The target was PH and SEC7 domain-containing protein 1-like isoform X3 from Dinothrombium tinctorium.

Target sequence: MLFTTVQNVLYMTDAESTKILANKLYNLNGFKKLDVANLLARKGRYWQMVAAEFFKNFDFSNESLDAALRKVFELIGNIDGVEDAKLLLKRFGLRYRQCNRTFISAIVVSKLTVKLMALNNNLHGKQVDHKVSCDEFIECVAGLNDGDDFAPDILKELYESIRKQPLYLKW

Starting minibinder sequence: MIENLKKISPKEFVKLLNKYEIEHVIYVLKQNPENYEKLKKLFSKPKEELTKEEFKEIKKILLEAIEKIEKEDQ

Backbone model:
Amino acid sequence: MLFTTVQNVLYMTDAESTKILANKLYNLNGFKKLDVANLLARKGRYWQMVAAEFFKNFDFSNESLDAALRKVFELIGNIDGVEDAKLLLKRFGLRYRQCNRTFISAIVVSKLTVKLMALNNNLHGKQVDHKVSCDEFIECVAGLNDGDDFAPDILKELYESIRKQPLYLKW
Amino acid sequence: MIENLKKISPKEFVKLLNKYEIEHVIYVLKQNPENYEKLKKLFSKPKEELTKEEFKEIKKILLEAIEKIEKEDQ
Repeated sequence: MLFTTVQNVLYMTDAESTKILANKLYNLNGFKKLDVANLLARKGRYWQMVAAEFFKNFDFSNESLDAALRKVFELIGNIDGVEDAKLLLKRFGLRYRQCNRTFISAIVVSKLTVKLMALNNNLHGKQVDHKVSCDEFIECVAGLNDGDDFAPDILKELYESIRKQPLYLKW
Repeated sequence: MIENLKKISPKEFVKLLNKYEIEHVIYVLKQNPENYEKLKKLFSKPKEELTKEEFKEIKKILLEAIEKIEKEDQ
């Protein structure tokens, strides 16, 4: 068992081995959803490489950010804390920007994603005194597009999408 | 802690190694070319031909990679 497992990996290039692990994660082959989320959020260049290969399994071209996020969360499940998921969301943002070059950078994608997660937790949290209005959300993200505003119609669509349906299926 | 683990039983070693992804362990191990070359030589023959001392060397090399992973996590 151990001998064969080591032998199979020992002669692989780093590219081959990271792709194999990433595909195991994508297919939940030997991993639970929580395992996938936790590993893709781990620090270090190794997990950055694995996450990059993992997200190559997604094509987000011409897909809205909320739709892309739902596809990812359907696979990896619930994420309780935005702080615990920061690296995962950054790595998601890199792939989303690669597929949607209309964003200036992956940093802009990541910042908007964090705001969408905060909105989701506000609108669907059970212990929230004040639910954010659409106008309050738009104000909250003002200037987030590298000093400019996102188109208000896009923000309204994102707000209504999340209001009607949580980003996490198992909220 | 890791130094003491080099004396563990084969069953205990397998349990420890199962806590890690082997792809990650080998990735880290390759950062020490001397250990990587040693490990390739040890794995070039059937496990039935390995001596007790050769198995100890395999454990040592793999544990060193695990120790490096643990230090990176700190």

Nothing was tested in the laboratory, so all structures and effects on binding are computed predictions.

The first variant carried Lys30Glu and Asp73Glu. Binder Lys30, in helix 3, formed a salt bridge with target Asp14 and a hydrogen bond to the Met12 backbone, while Asp73 had no steady contact. The pair was predicted to weaken binding greatly, and no reliable complex emerged. Glutamate at 30 would probably repel Asp14, and it cannot donate that hydrogen bond.

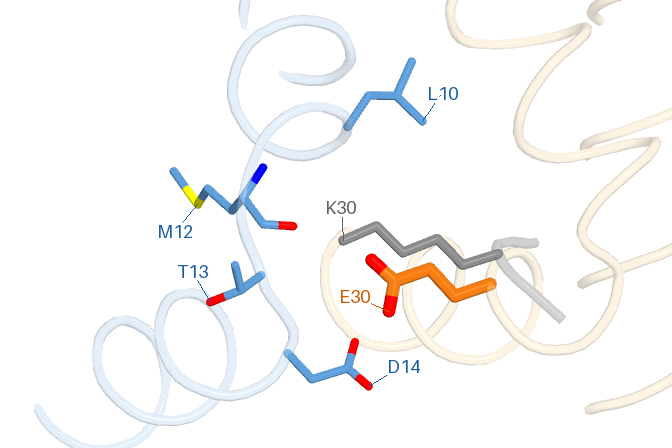
Lys30Glu near target Met12 and Asp14, with the old side chain gray, the new one orange and target residues blue. Dashes in these pictures mark polar contacts in a single prediction; the text counts only contacts that most of the models share.

His24Trp and Lys40Leu were tried on the starting design. Binder His24 lay against target Tyr46 and Trp47, and Lys40, in helix 4, against Leu10 and Tyr11. The variant gave a predicted loss of affinity. Both replacements kept these contacts and Trp24 also reached target Arg42, but binder Glu23 lost target Leu21. The bulky indole may have nudged its neighbor away.

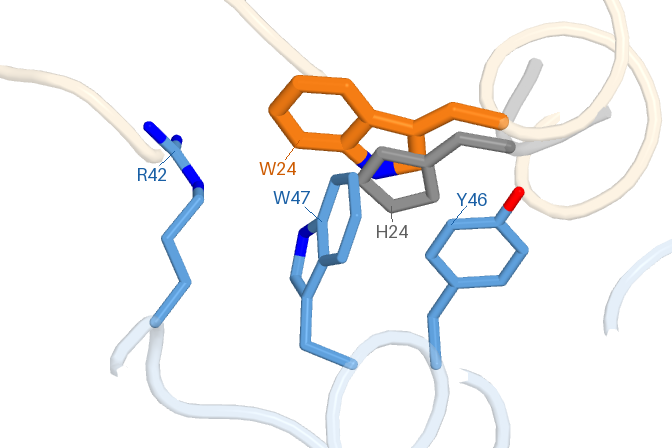
His24Trp beside target Arg42, Tyr46 and Trp47.

Phe43Ile and Lys47Tyr altered helix 4 and the following loop. Binder Phe43 covered target Phe3, Val6, Gln7 and Leu10, and Lys47 touched Phe3. With both introduced, the modelled complex was weaker and its arrangement uncertain. Isoleucine may be too short to span the surface the ring had covered, though the tyrosine could also be responsible.

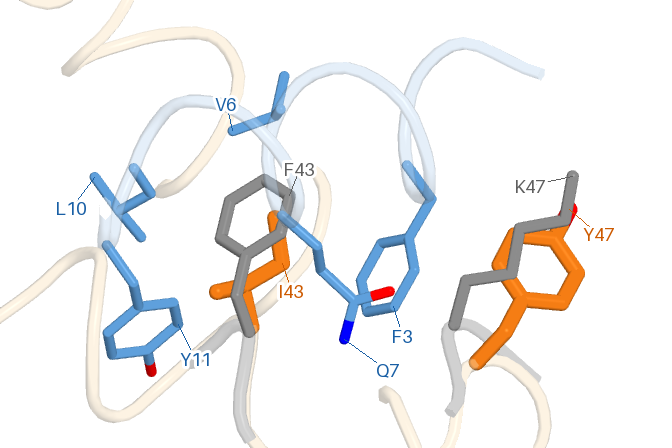
Phe43Ile and Lys47Tyr with target Phe3, Val6, Gln7 and Leu10.

Ile26Thr and Tyr27Phe changed neighbors in helix 3. Binder Ile26 rested on target Val9 and Leu10, and Tyr27 on Asp14, Tyr46 and Met49. In predicted binding, the starting design held a large advantage, and the variant could not be placed reliably. Putting a hydroxyl against hydrophobic side chains, or removing one near Asp14, could each have been costly.

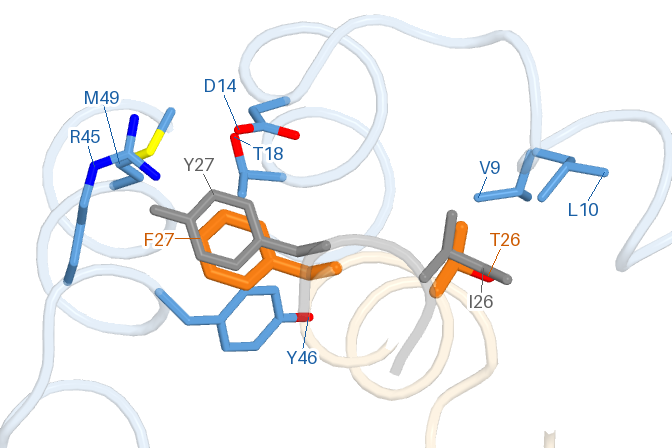
Ile26Thr and Tyr27Phe among target Val9, Leu10, Asp14, Tyr46 and Met49.

Glu23Phe came with Leu39Met. Binder Glu23 touched target Val9, Ser17 and Leu21 and formed a salt bridge with Lys24, while Leu39 met Leu10. Built into the starting design, the substitutions tightened predicted binding, and this became the best design so far. Phe23 gave up the salt bridge but stayed against the same residues and added Ile20. Met39 still met Leu10, and binder His24 gained a hydrogen bond to target Trp47. The ring plausibly suited this largely hydrophobic patch better than a carboxylate, although neither substitution was tried alone.

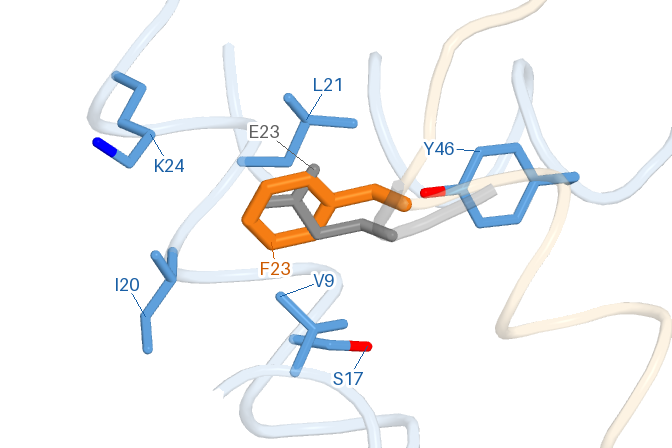
Glu23Phe among target Val9, Ser17, Ile20, Leu21 and Lys24.

Leu17Trp and Lys30Tyr were made on that design. Binder Leu17, in helix 2, touched target Leu2, and Lys30 still engaged Met12 and Asp14. The substitutions were predicted to weaken binding sharply, leaving no dependable structure. Like glutamate, tyrosine removed the positive charge facing Asp14, a likely shared cause, though tryptophan may also have crowded Leu2.

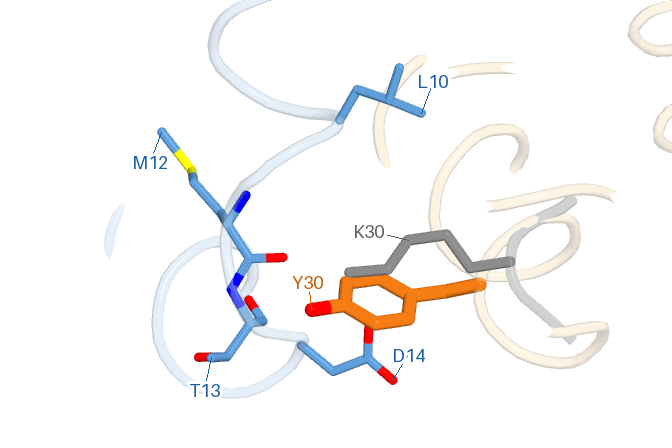
Lys30Tyr laid onto the earlier design's pose, near target Met12 and Asp14.

Phe23Ile was paired with His24Ala. Binder Phe23 occupied the patch around target Val9 and Leu21, and His24 adjoined Tyr46 and hydrogen-bonded to Trp47. This variant brought a large predicted loss of affinity and no trustworthy binding position. Shrinking two adjacent side chains may have left helix 3 poorly seated, but their effects could not be separated.

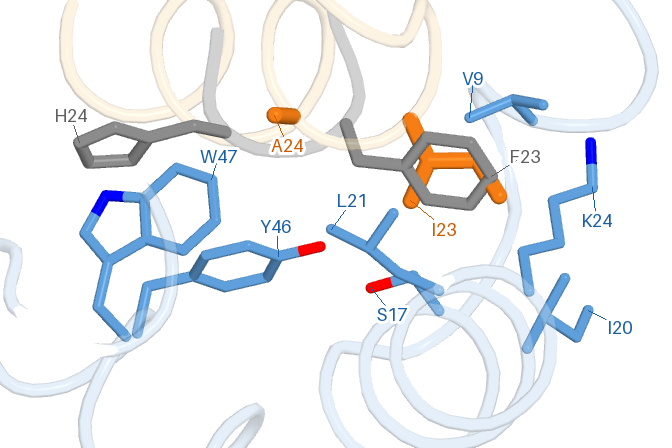
Phe23Ile and His24Ala near target Val9, Leu21, Tyr46 and Trp47.

Leu29Ser and Asp73Ser replaced binder residues that only grazed target Leu10 and Lys43, respectively. With them in place, the computed complex was about as tight as the best design so far, and they were not kept. Neither serine made a lasting contact, suggesting that these peripheral positions contributed little.

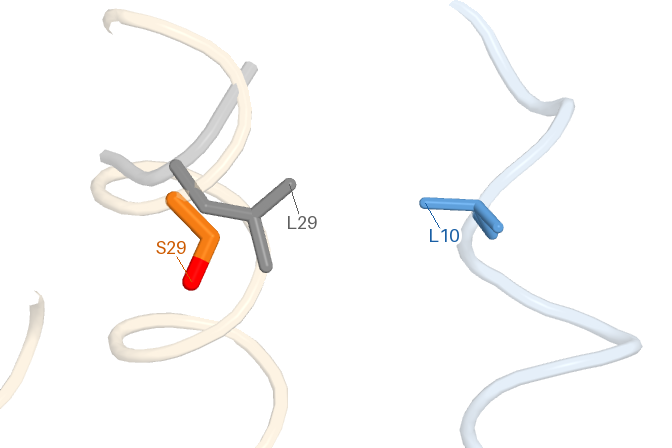
Leu29Ser near target Leu10.

Phe23Ile returned, this time with Lys47Tyr. Binder Phe23 reached across target Val9, Ser17, Ile20, Leu21 and Lys24, and Lys47 touched Phe3. The predicted advantage lay heavily with the best design so far. Tyr47 kept Phe3, but Ile23 lost target Lys24, and binder His24 lost its hydrogen bond to Trp47. The branched isoleucine may have fitted poorly, although Lys47Tyr had also appeared in an earlier weakened variant.

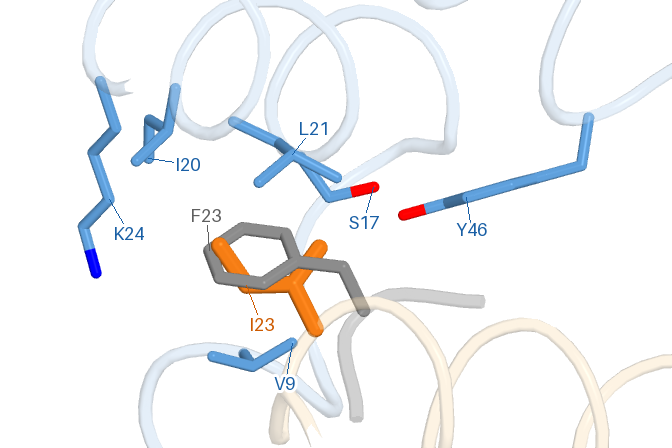
Phe23Ile facing target Val9, Ser17, Ile20, Leu21 and Lys24.

Phe23Ser and Lys47Glu changed the same binder positions, facing the target's Val9 patch and Phe3. Engineered into the best design so far, they roughly preserved predicted binding and were not adopted. Ser23 gave up the ring's contacts and hydrogen-bonded to target Tyr46, while Glu47 still touched Phe3. The new bond may have compensated, so hydrophobic bulk alone did not explain what position 23 needed.

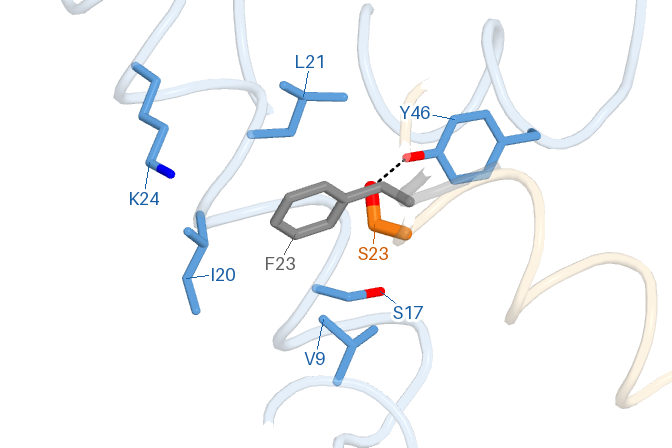
Phe23Ser with target Val9, Leu21 and Tyr46.

His24Ala was next combined with Lys30Arg. Binder His24 contacted target Tyr46 and Trp47, and Lys30 bonded to Asp14 and the Met12 backbone. Together they were predicted to strengthen binding, making this the best design so far. Arg30 kept those bonds, lay against Met12 and added a hydrogen bond to the Val9 backbone, probably because its guanidinium group can donate in several directions. Ala24 lost the hydrogen bond to Trp47 but still touched both rings, and binder Phe23 now reached target Met12 and Tyr46. Either substitution could have driven the gain, but alanine was evidently tolerated, casting more suspicion on isoleucine in the earlier Phe23Ile and His24Ala pair.

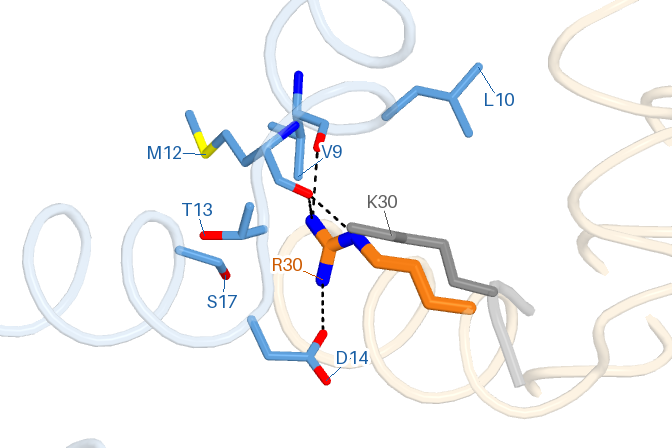
Lys30Arg with target Val9, Met12 and Asp14.

Phe23Gly and Ala24Pro were made on this new design. Binder Phe23 now spanned target Val9, Met12, Ser17, Ile20, Leu21, Lys24 and Tyr46, and Ala24 met Tyr46 and Trp47. The result was a steep predicted drop in affinity. Pro24 kept both rings, but Gly23 only brushed the surface, and binder Gln31 lost a hydrogen bond to target Asp14. Glycine offered neither a ring nor serine's hydroxyl, and the pair may also have distorted helix 3.

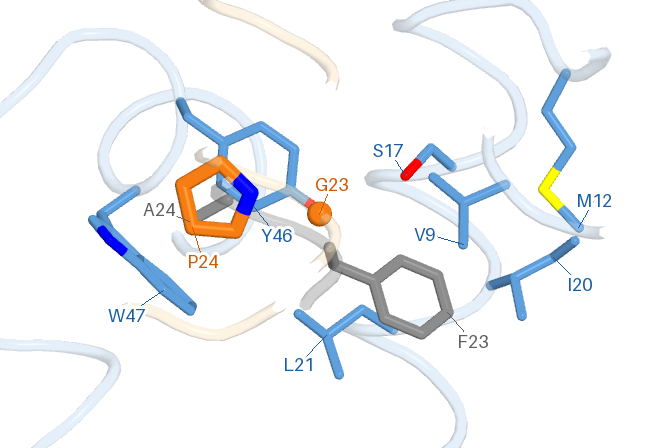
Phe23Gly and Ala24Pro near target Val9, Ser17, Tyr46 and Trp47.

Glu21Asp and Ile22Thr lay at the entrance to helix 3. Binder Glu21 touched target Phe31 and Trp47, and Ile22 touched Val6. Once they were introduced, the modelled complex was much weaker and had no well-defined arrangement. Aspartate may have fallen short of the rings, while threonine offered Val6 a more polar partner.

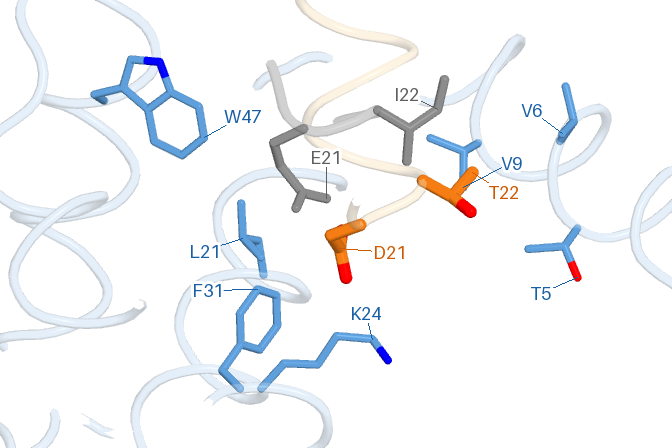
Glu21Asp and Ile22Thr near target Val6, Phe31 and Trp47.

Phe23Met accompanied Leu50Tyr. Binder Phe23 covered its broad patch, and Leu50, in the loop after helix 4, touched target Phe3. The prediction strongly favored the best design so far. Met23 kept most of the patch but lost target Lys24 and Tyr46, and the bond from binder Gln31 to Asp14 again disappeared. Tyr50 stayed on Phe3. A flexible chain may have replaced the flat ring poorly, or the larger tyrosine may have shifted the binder.

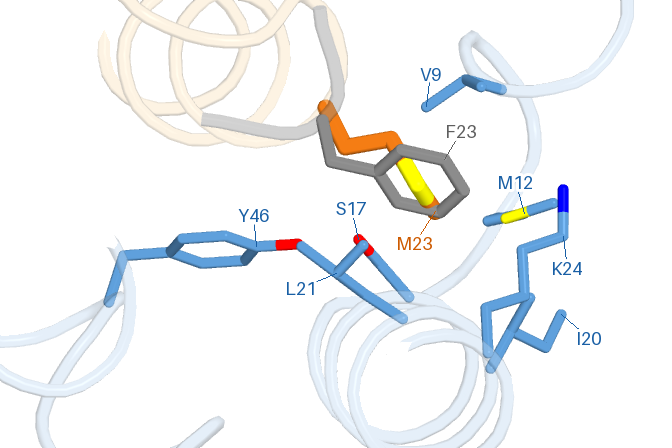
Phe23Met among target Val9, Met12, Leu21, Lys24 and Tyr46.

Ile26Met was tried with Leu50Ile. Binder Ile26 sat against target Val9 and Leu10, and Leu50 against Phe3. Placed in the best design so far, they loosened predicted binding. Both kept their partners and Met26 added Val6, but binder Ile22 lost Val6 and Leu17 lost target Leu2. The longer methionine may have displaced Ile22 instead of adding useful packing.

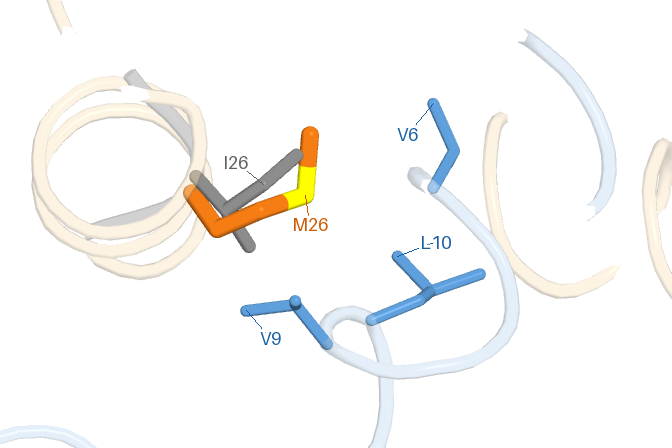
Ile26Met beside target Val6, Val9 and Leu10.

The best design overall carried Glu23Phe, His24Ala, Lys30Arg and Leu39Met. It had a confidently modelled interface and was predicted to bind far better than the starting design.

Final sequence: MIENLKKISPKEFVKLLNKYEIFAVIYVLRQNPENYEKMKKLFSKPKEELTKEEFKEIKKILLEAIEKIEKEDQ

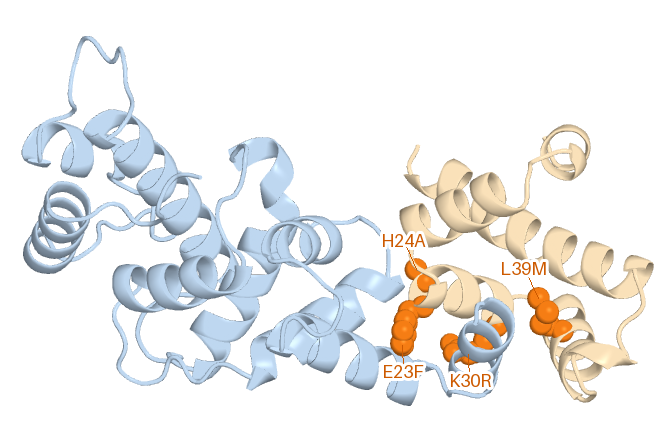
The whole final complex, with the target pale blue, the binder pale orange and side chains that differ from the start as orange spheres.

For this target, the predictions favor an interface carried by binder helices 3 and 4, with a positive hydrogen-bond donor at 30, such as arginine, facing target Asp14 and the nearby backbone. At 23 they favor phenylalanine over the patch around target Val9 and Leu21. A serine variant roughly matched it in one background, whereas those with isoleucine, methionine or glycine fared much worse. Alanine suffices at 24, against target Tyr46 and Trp47.

They also favor keeping binder Ile22, Ile26, Met39, Phe43 and Leu50 along the target's hydrophobic Phe3, Val6, Val9 and Leu10, with binder Glu21 beside target Phe31 and Tyr27 beside Tyr46. Binder positions 29 and 73 appear permissive. The changes to avoid are loss of the positive charge at 30, threonine at 22 or 26, tryptophan or proline at 24, and tyrosine at 47 or 50. Since all substitutions came in pairs, each single-residue preference remains an inference.